# Editing a nanobody against a bleomycin resistance protein

The target was a bacterial bleomycin resistance protein: MSAVLHPAIPILRIFDVDKAKEFYLDFLGFALDWEHRFTPDLPLYVQISRGGVTLHLSEHYGDGTPGSAVYIKVDNIGGFLRELHDKKARFARPDPNDQDVSINDPFGNILRFDGSRD

The starting binder was a 123-residue nanobody: QVQLVESGGGLAQAGGSLRLSCAASGRSVSSLDMAWFRQPPGKEREFVAAGYAISGNTYYADSVKGRFTISRDNAKNTVYLQMNSLKPEDTAVYYCAAILGGSASADSDGDYWGQGTQVTVSS

This is the structural model for those sequences.
Amino acid sequence: MSAVLHPAIPILRIFDVDKAKEFYLDFLGFALDWEHRFTPDLPLYVQISRGGVTLHLSEHYGDGTPGSAVYIKVDNIGGFLRELHDKKARFARPDPNDQDVSINDPFGNILRFDGSRD
Amino acid sequence: QVQLVESGGGLAQAGGSLRLSCAASGRSVSSLDMAWFRQPPGKEREFVAAGYAISGNTYYADSVKGRFTISRDNAKNTVYLQMNSLKPEDTAVYYCAAILGGSASADSDGDYWGQGTQVTVSS
């Protein structure tokens, strides 16, 4: 049986758990799948997901480079941008009529959402 | 299921060294976040060291920094705790613990623990 690769899971570097949760969970609508640290004073490692997208967020140095970019295709980009627009969050307020958006997280990571068809 | 078996404990003199081993089965140590904890006599279990699979980062309790080193040997599927400059206050039962690290799986079983190995450091 040939090896089977599954979709990649980007690991993004974060520096503040509360700000990361505000941005990724509250604003972008990702769900928290799990988080891990052996003791409370160690760096946190988190899996989040929404639809077909899974990301890891890491406070560990060496995980991910600050300023990394992730490109995400979106079905119904207008609905997604309207969702973000209506939240009135300080992070971004995109025009719901756009076909794409680039949004920086609080740590300099770049999320590019694209509704164009293949 | 992951099973962990500690070994390498025993008697040491202050200033001496010991190396603890944690042999894993059921999963490769290359996919596990591993930690060492210890329970001193009459006290609660406390964190000693951790090594993370994806990042390769290691972390240590302040009381052992510079004296203890966590490492792994993938060929032997074993994690080590090298303990140098031992002190009587290092006397404890040492436990290794593991969790599936860096690679989320629907089958994650939570934390796994060994049975412990006694370390006794005489003055």

The site combined target strand residues, including W34, H36, Y45 and H56, with loop residues such as F38, T39, L42, P43 and H60 through D63. The nanobody met it with all three of its binding loops (the CDRs) and with framework residues F37 and F47. Numbering runs sequentially along each chain and follows no antibody scheme.

Every structure and binding effect here was computed, not measured.

## Candidate 1: D33→N + Y59→N

The binder's D33, in CDR1, lay against target F38. Its Y59, in CDR2, rested on target L42, P43 and H60 and hydrogen-bonded to H60.

This variant was predicted to perform far worse than the running best, still the starting design. It had no reliable docked structure. Asparagine probably could not cover the surface that tyrosine had, though either edit could be responsible.

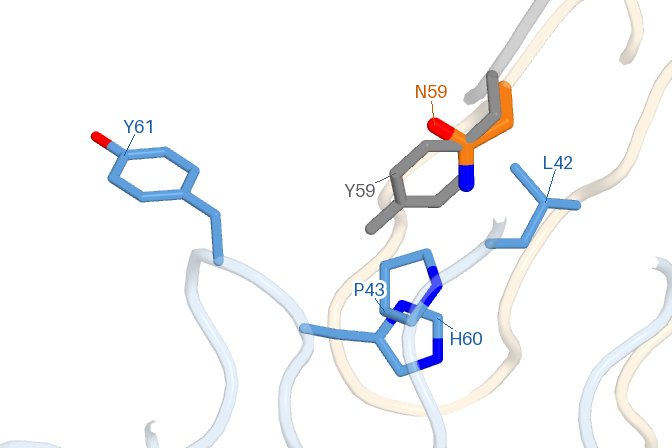
Y59→N beside target L42, P43, H60 and Y61, with the old side chain gray, the new one orange and target residues blue. In every panel, a dashed line is a polar contact in that particular model; a bond that most other predictions lack is treated as absent in the text.

## Candidate 2: A35→M + Y59→V

Binder A35, in CDR1, touched target F38, while Y59 spanned target L42, P43 and H60.

The variant lost much of its predicted affinity, and its placement was uncertain. Methionine may have crowded F38, and valine, though hydrophobic, lacks tyrosine's reach and hydroxyl.

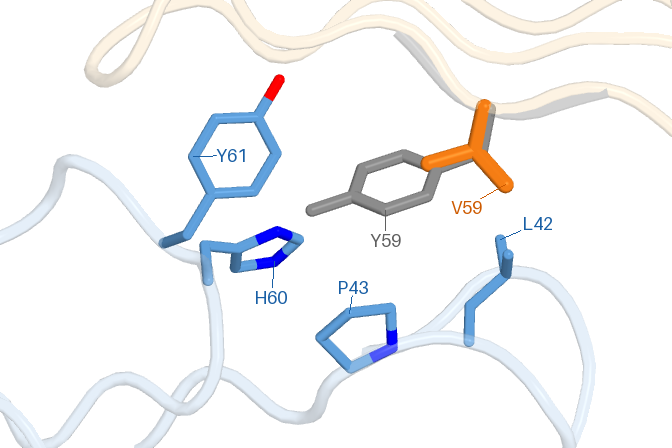
Y59→V laid onto the earlier pose, near target L42, P43, H60 and Y61.

## Candidate 3: D33→E + Y59→R + I99→V

Binder D33 contacted target F38, Y59 bonded to target H60, and I99 in CDR3 leaned on target H36 and F38.

What followed for modelled binding was severe impairment, with no dependable pose. Arginine seems a poor match for the nonpolar L42 and P43, but the three edits could not be separated.

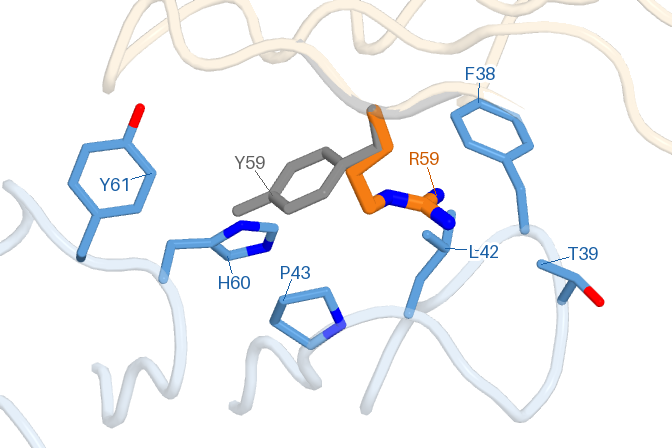
Y59→R laid onto the earlier pose, among target F38, T39, L42, P43, H60 and Y61.

## Candidate 4: Y52→Q + S55→N + G102→S

In CDR2, Y52 met target F38, L42 and H60, and S55 brushed target H60, Y61 and D63. In CDR3, the backbone of G102 hydrogen-bonded to target H56.

Against the target, the variant was computed to fare far worse than the running best. It settled into no convincing position, leaving no contacts to explain the drop.

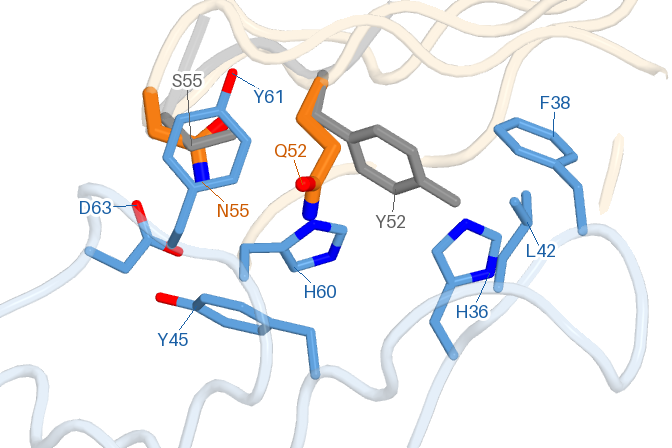
Y52→Q + S55→N laid onto the earlier pose, near target H36, F38, L42, Y45, H60, Y61 and D63.

## Candidate 5: S55→D + Y59→R

Binder S55 sat at the fringe of target H60, Y61 and D63, and Y59 covered target L42, P43 and H60.

With these edits, the predicted complex was much weaker and its geometry unresolved. Aspartate may have repelled target D63, in addition to any cost of removing the tyrosine ring.

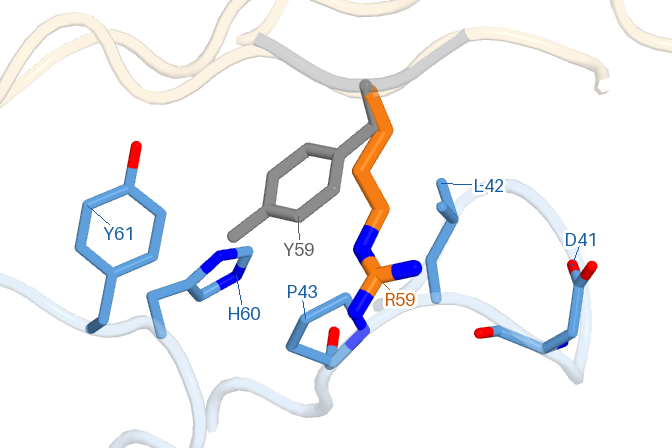
Y59→R laid onto the earlier pose, near target D41, L42, P43, H60 and Y61.

## Candidate 6: I54→V + A104→Q

Binder I54, in CDR2, touched target I11, and A104, in CDR3, touched target W34.

The variant was predicted to perform on par with the running best and was not kept. V54 only grazed target D63, Q104 found no lasting partner, and binder N57 stopped leaning on target Y61. The lost contacts apparently contributed little.

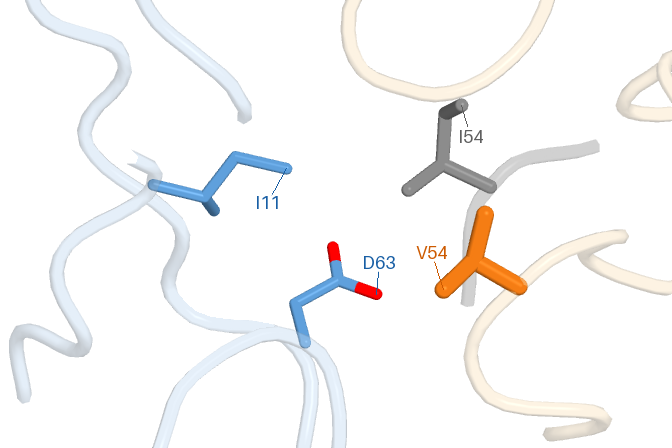
I54→V with target I11 and D63.

## Candidate 7: A35→I + N57→L + Y59→Q

Binder A35 faced target F38. N57 lay against target Y61 and hydrogen-bonded to its backbone, while Y59 bonded to target H60.

Computed affinity fell steeply, and no trustworthy pose emerged. Leucine cannot make asparagine's side-chain hydrogen bond, but extra bulk at 35 or the missing ring at 59 could equally explain the result.

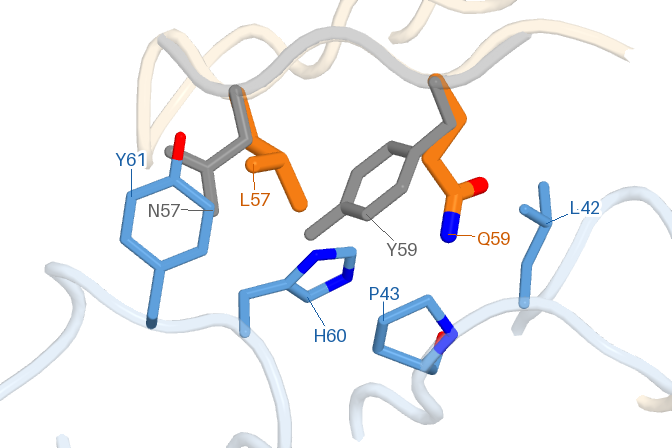
Y59→Q + N57→L laid onto the earlier pose, beside target L42, P43, H60 and Y61.

## Candidate 8: Y52→F + A104→Q

The ring of binder Y52 contacted target F38, L42 and H60, and A104 sat against target W34.

There was no net effect on predicted binding, so the starting design stayed. F52 kept the same neighbors, and Q104 again made no stable contact. Tyrosine's hydroxyl seemed dispensable in this background.

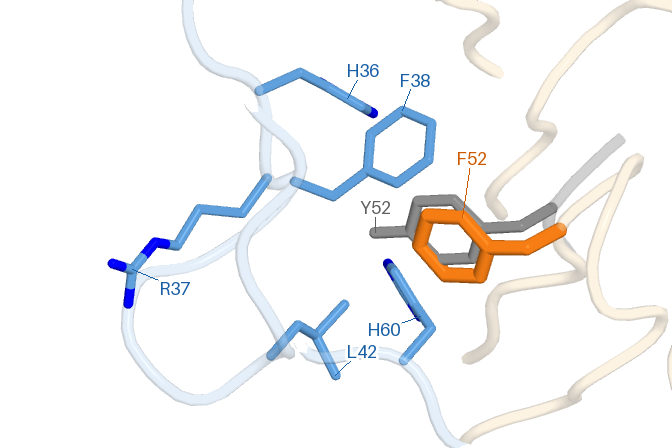
Y52→F among target H36, R37, F38, L42 and H60.

## Candidate 9: M34→N + Y52→T + A104→Q

Binder M34, in CDR1, skimmed target F38. Y52 reached target F38, L42 and H60, and A104 met target W34.

In the model, the variant performed about as well as the running best and was set aside. N34 still skimmed F38, T52 retained only H60, and Q104 stayed unengaged. Binder F37 lost target F38, but S55 gained contact with target G62 and hydrogen bonds to D63 and the Y61 backbone. Those may have offset the missing ring.

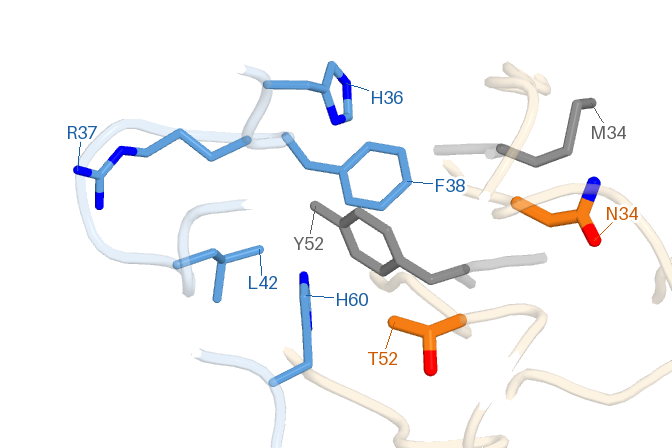
Y52→T + M34→N near target H36, R37, F38, L42 and H60.

## Candidate 10: I54→L + D107→T

Binder I54 rested against target I11, whereas D107 in CDR3 had no regular partner on the target.

With these edits, the complex was predicted to be tighter, and the variant became the running best. L54 now lay against target D63, T107 made no lasting contact, and binder N57 stopped resting on target Y61. The contacts do not clearly explain the gain, which could reflect leucine's shape or the removal of a negative charge.

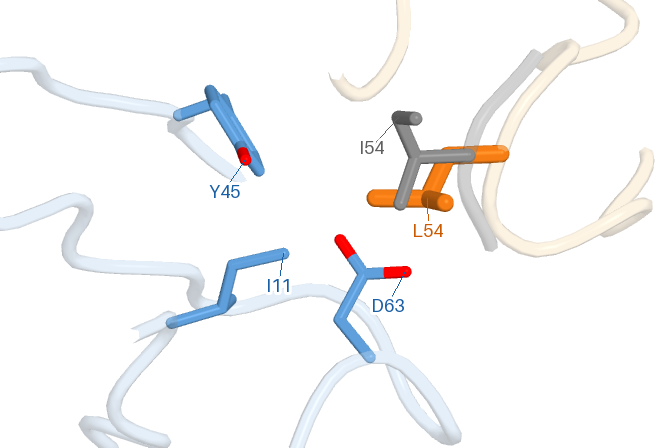
I54→L with target I11, Y45 and D63.

## Candidate 11: I99→V + G101→L + G102→D

All three edits fell in CDR3. In the running best, I99 touched target H36 and F38, and neither glycine held a consistent contact.

The variant was predicted to outperform the running best, and all three edits were carried forward. V99 kept H36 and F38, while L101 nestled against target W34, H36 and Y45. The backbone of D102 hydrogen-bonded to W34, and binder D33 gained a bond to H36. Covering an aromatic patch with leucine is a plausible reason, although replacing glycines may also have steadied the loop.

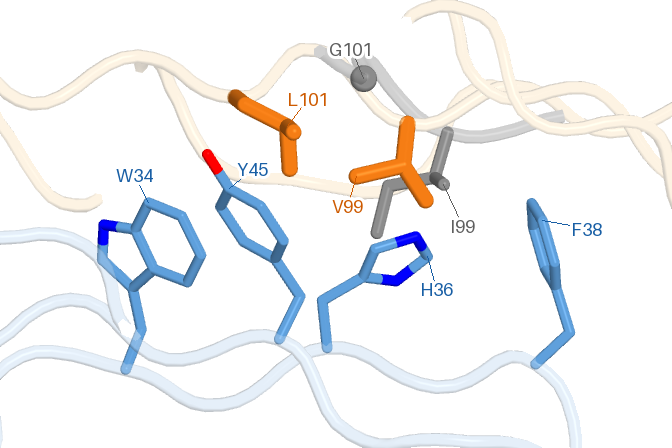
I99→V + G101→L against target W34, H36, F38 and Y45.

## Candidate 12: A35→W + S55→N + D102→M

Binder A35 adjoined target F38. S55 and D102 made backbone hydrogen bonds to target D63 and W34, respectively.

The variant suffered a large loss of modelled affinity and could not be placed with confidence. Tryptophan probably overfilled the space beside F38, though S55→N had also featured in the drop for candidate 4.

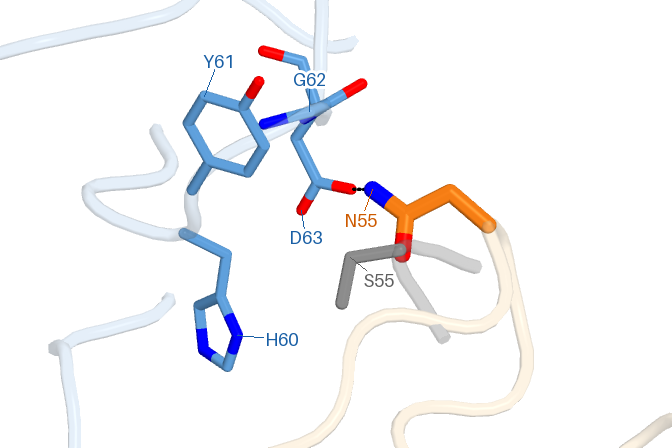
S55→N beside target H60, Y61, G62 and D63.

## Candidate 13: D33→F + A50→G + L101→I

Binder D33 touched target H36 and F38 and hydrogen-bonded to H36. A50, in CDR2, met F38, and L101 covered target W34, H36 and Y45.

Predicted binding was impaired. F33 reached H36, F38 and Y45 without the hydrogen bond, and binder S55 picked up target G62. However, G50 lost F38 and I101 retained only Y45. The added ring apparently did not make up for those losses.

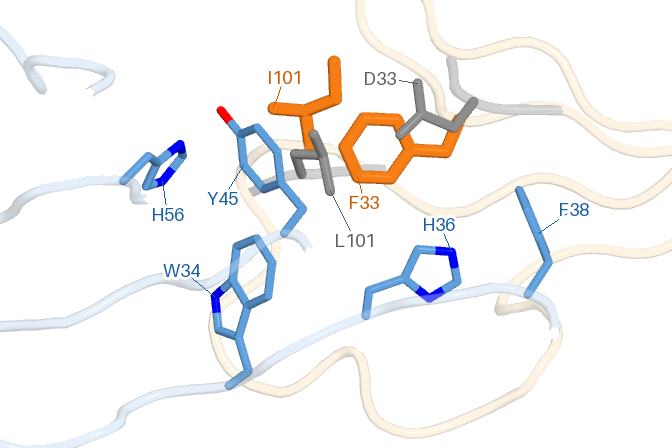
D33→F + L101→I among target W34, H36, F38, Y45 and H56.

## Candidate 14: A35→E

This single edit replaced the binder methyl group that sat against target F38.

The variant was computed to perform far worse than the running best, with no credible binding arrangement. Glutamate likely forced both bulk and charge into a snug nonpolar space. Crowding would also fit the earlier methionine, isoleucine and tryptophan variants.

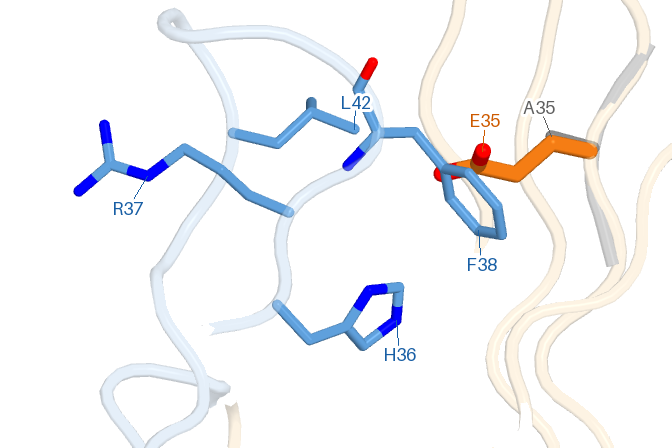
A35→E laid onto the earlier pose, near target H36, R37, F38 and L42.

## Candidate 15: S31→I + S103→G + D111→Y

Binder S31 in CDR1 and D111 in CDR3 had no persistent contacts, and S103 in CDR3 lightly touched target I9 and Q47.

The predicted complex was essentially no different in strength, and the edits were dropped. I31 remained unengaged and G103 grazed target W34. Y111 met target F38 and hydrogen-bonded to the R37 backbone, so new contacts alone did not guarantee a gain.

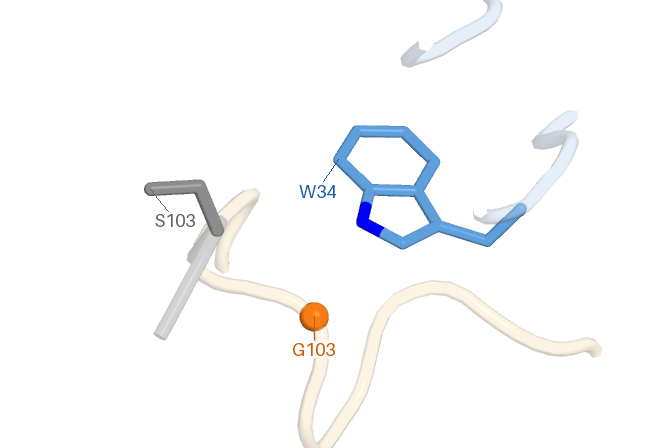
S103→G near target W34, with the old binder laid onto the new pose.

## Candidate 16: D33→Q

Binder D33 lay against target H36 and F38, with a hydrogen bond to H36.

This variant was predicted to perform better than the running best and replaced it. Q33 touched only F38, and binder Y52 took over hydrogen bonding to H36. Binder S55 gained target G62 and bonded to D63 through its side chain instead of its backbone. A neutral amide probably cost less to bury beside F38 than a carboxylate.

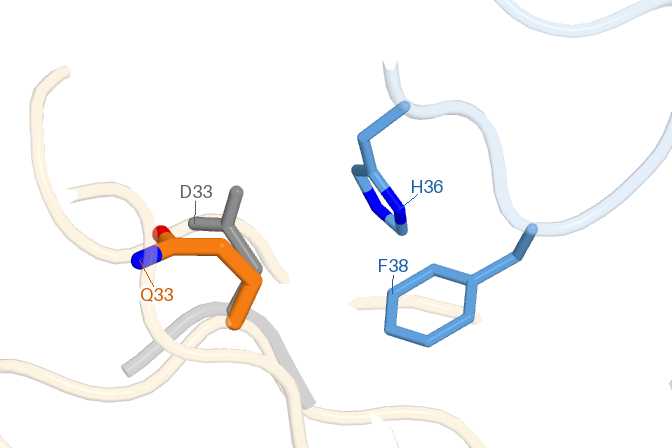
D33→Q beside target H36 and F38.

## Candidate 17: Q33→V + S105→L

Binder Q33 contacted target F38, and the backbone of S105, in CDR3, hydrogen-bonded to target W34.

The variant shed much of its predicted affinity. V33 still touched F38, but L105 merely brushed W34, and binder Y52 lost both its bond and its packing with target H36. Losing these polar anchors may explain the drop, though neither edit was tested alone.

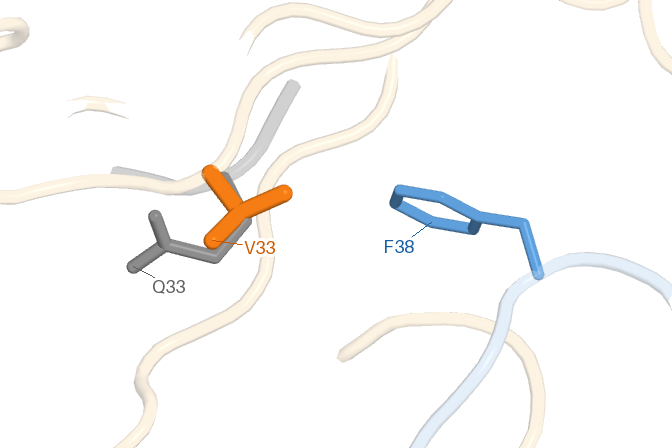
Q33→V next to target F38.

## The overall best design

Candidate 16 was the overall best, carrying D33→Q + I54→L + I99→V + G101→L + G102→D + D107→T. Its predicted binding was far better than the start's, with moderate confidence in the modelled interface.

Its sequence was: QVQLVESGGGLAQAGGSLRLSCAASGRSVSSLQMAWFRQPPGKEREFVAAGYALSGNTYYADSVKGRFTISRDNAKNTVYLQMNSLKPEDTAVYYCAAVLLDSASATSDGDYWGQGTQVTVSS

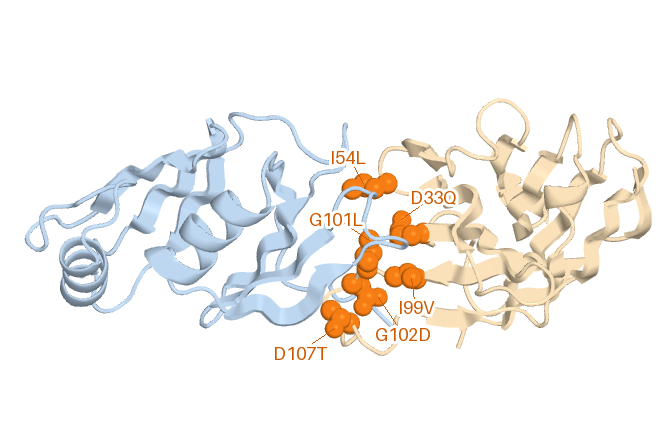
The whole final complex, with the target pale blue, the binder pale orange and side chains that differ from the start as orange spheres.

## What this target wants

The predictions favor an uncharged, close-fitting pocket around target F38, formed by binder Q33, A35, F37, F47, A50, Y52 and V99. Position 35 should stay small, since every larger residue came with a steep drop. At 33, glutamine beat aspartate in a direct comparison.

They also favor tyrosine at binder 59, covering target L42 and P43 and bonding to H60. Every variant lacking it fared far worse, although each carried other edits. Leucine at 101 appears well suited to target W34, H36 and Y45, with the same caveat.

Around these contacts, the models favor hydrogen bonds from binder Y52 to target H36, S55 and N57 to the Y61–D63 loop, and the S105 backbone to W34. Positions 52, 54 and 104 tolerated some change. The main things to avoid are bulk or charge at 35, loss of the tyrosine at 59, and edits that strip several of these polar anchors at once.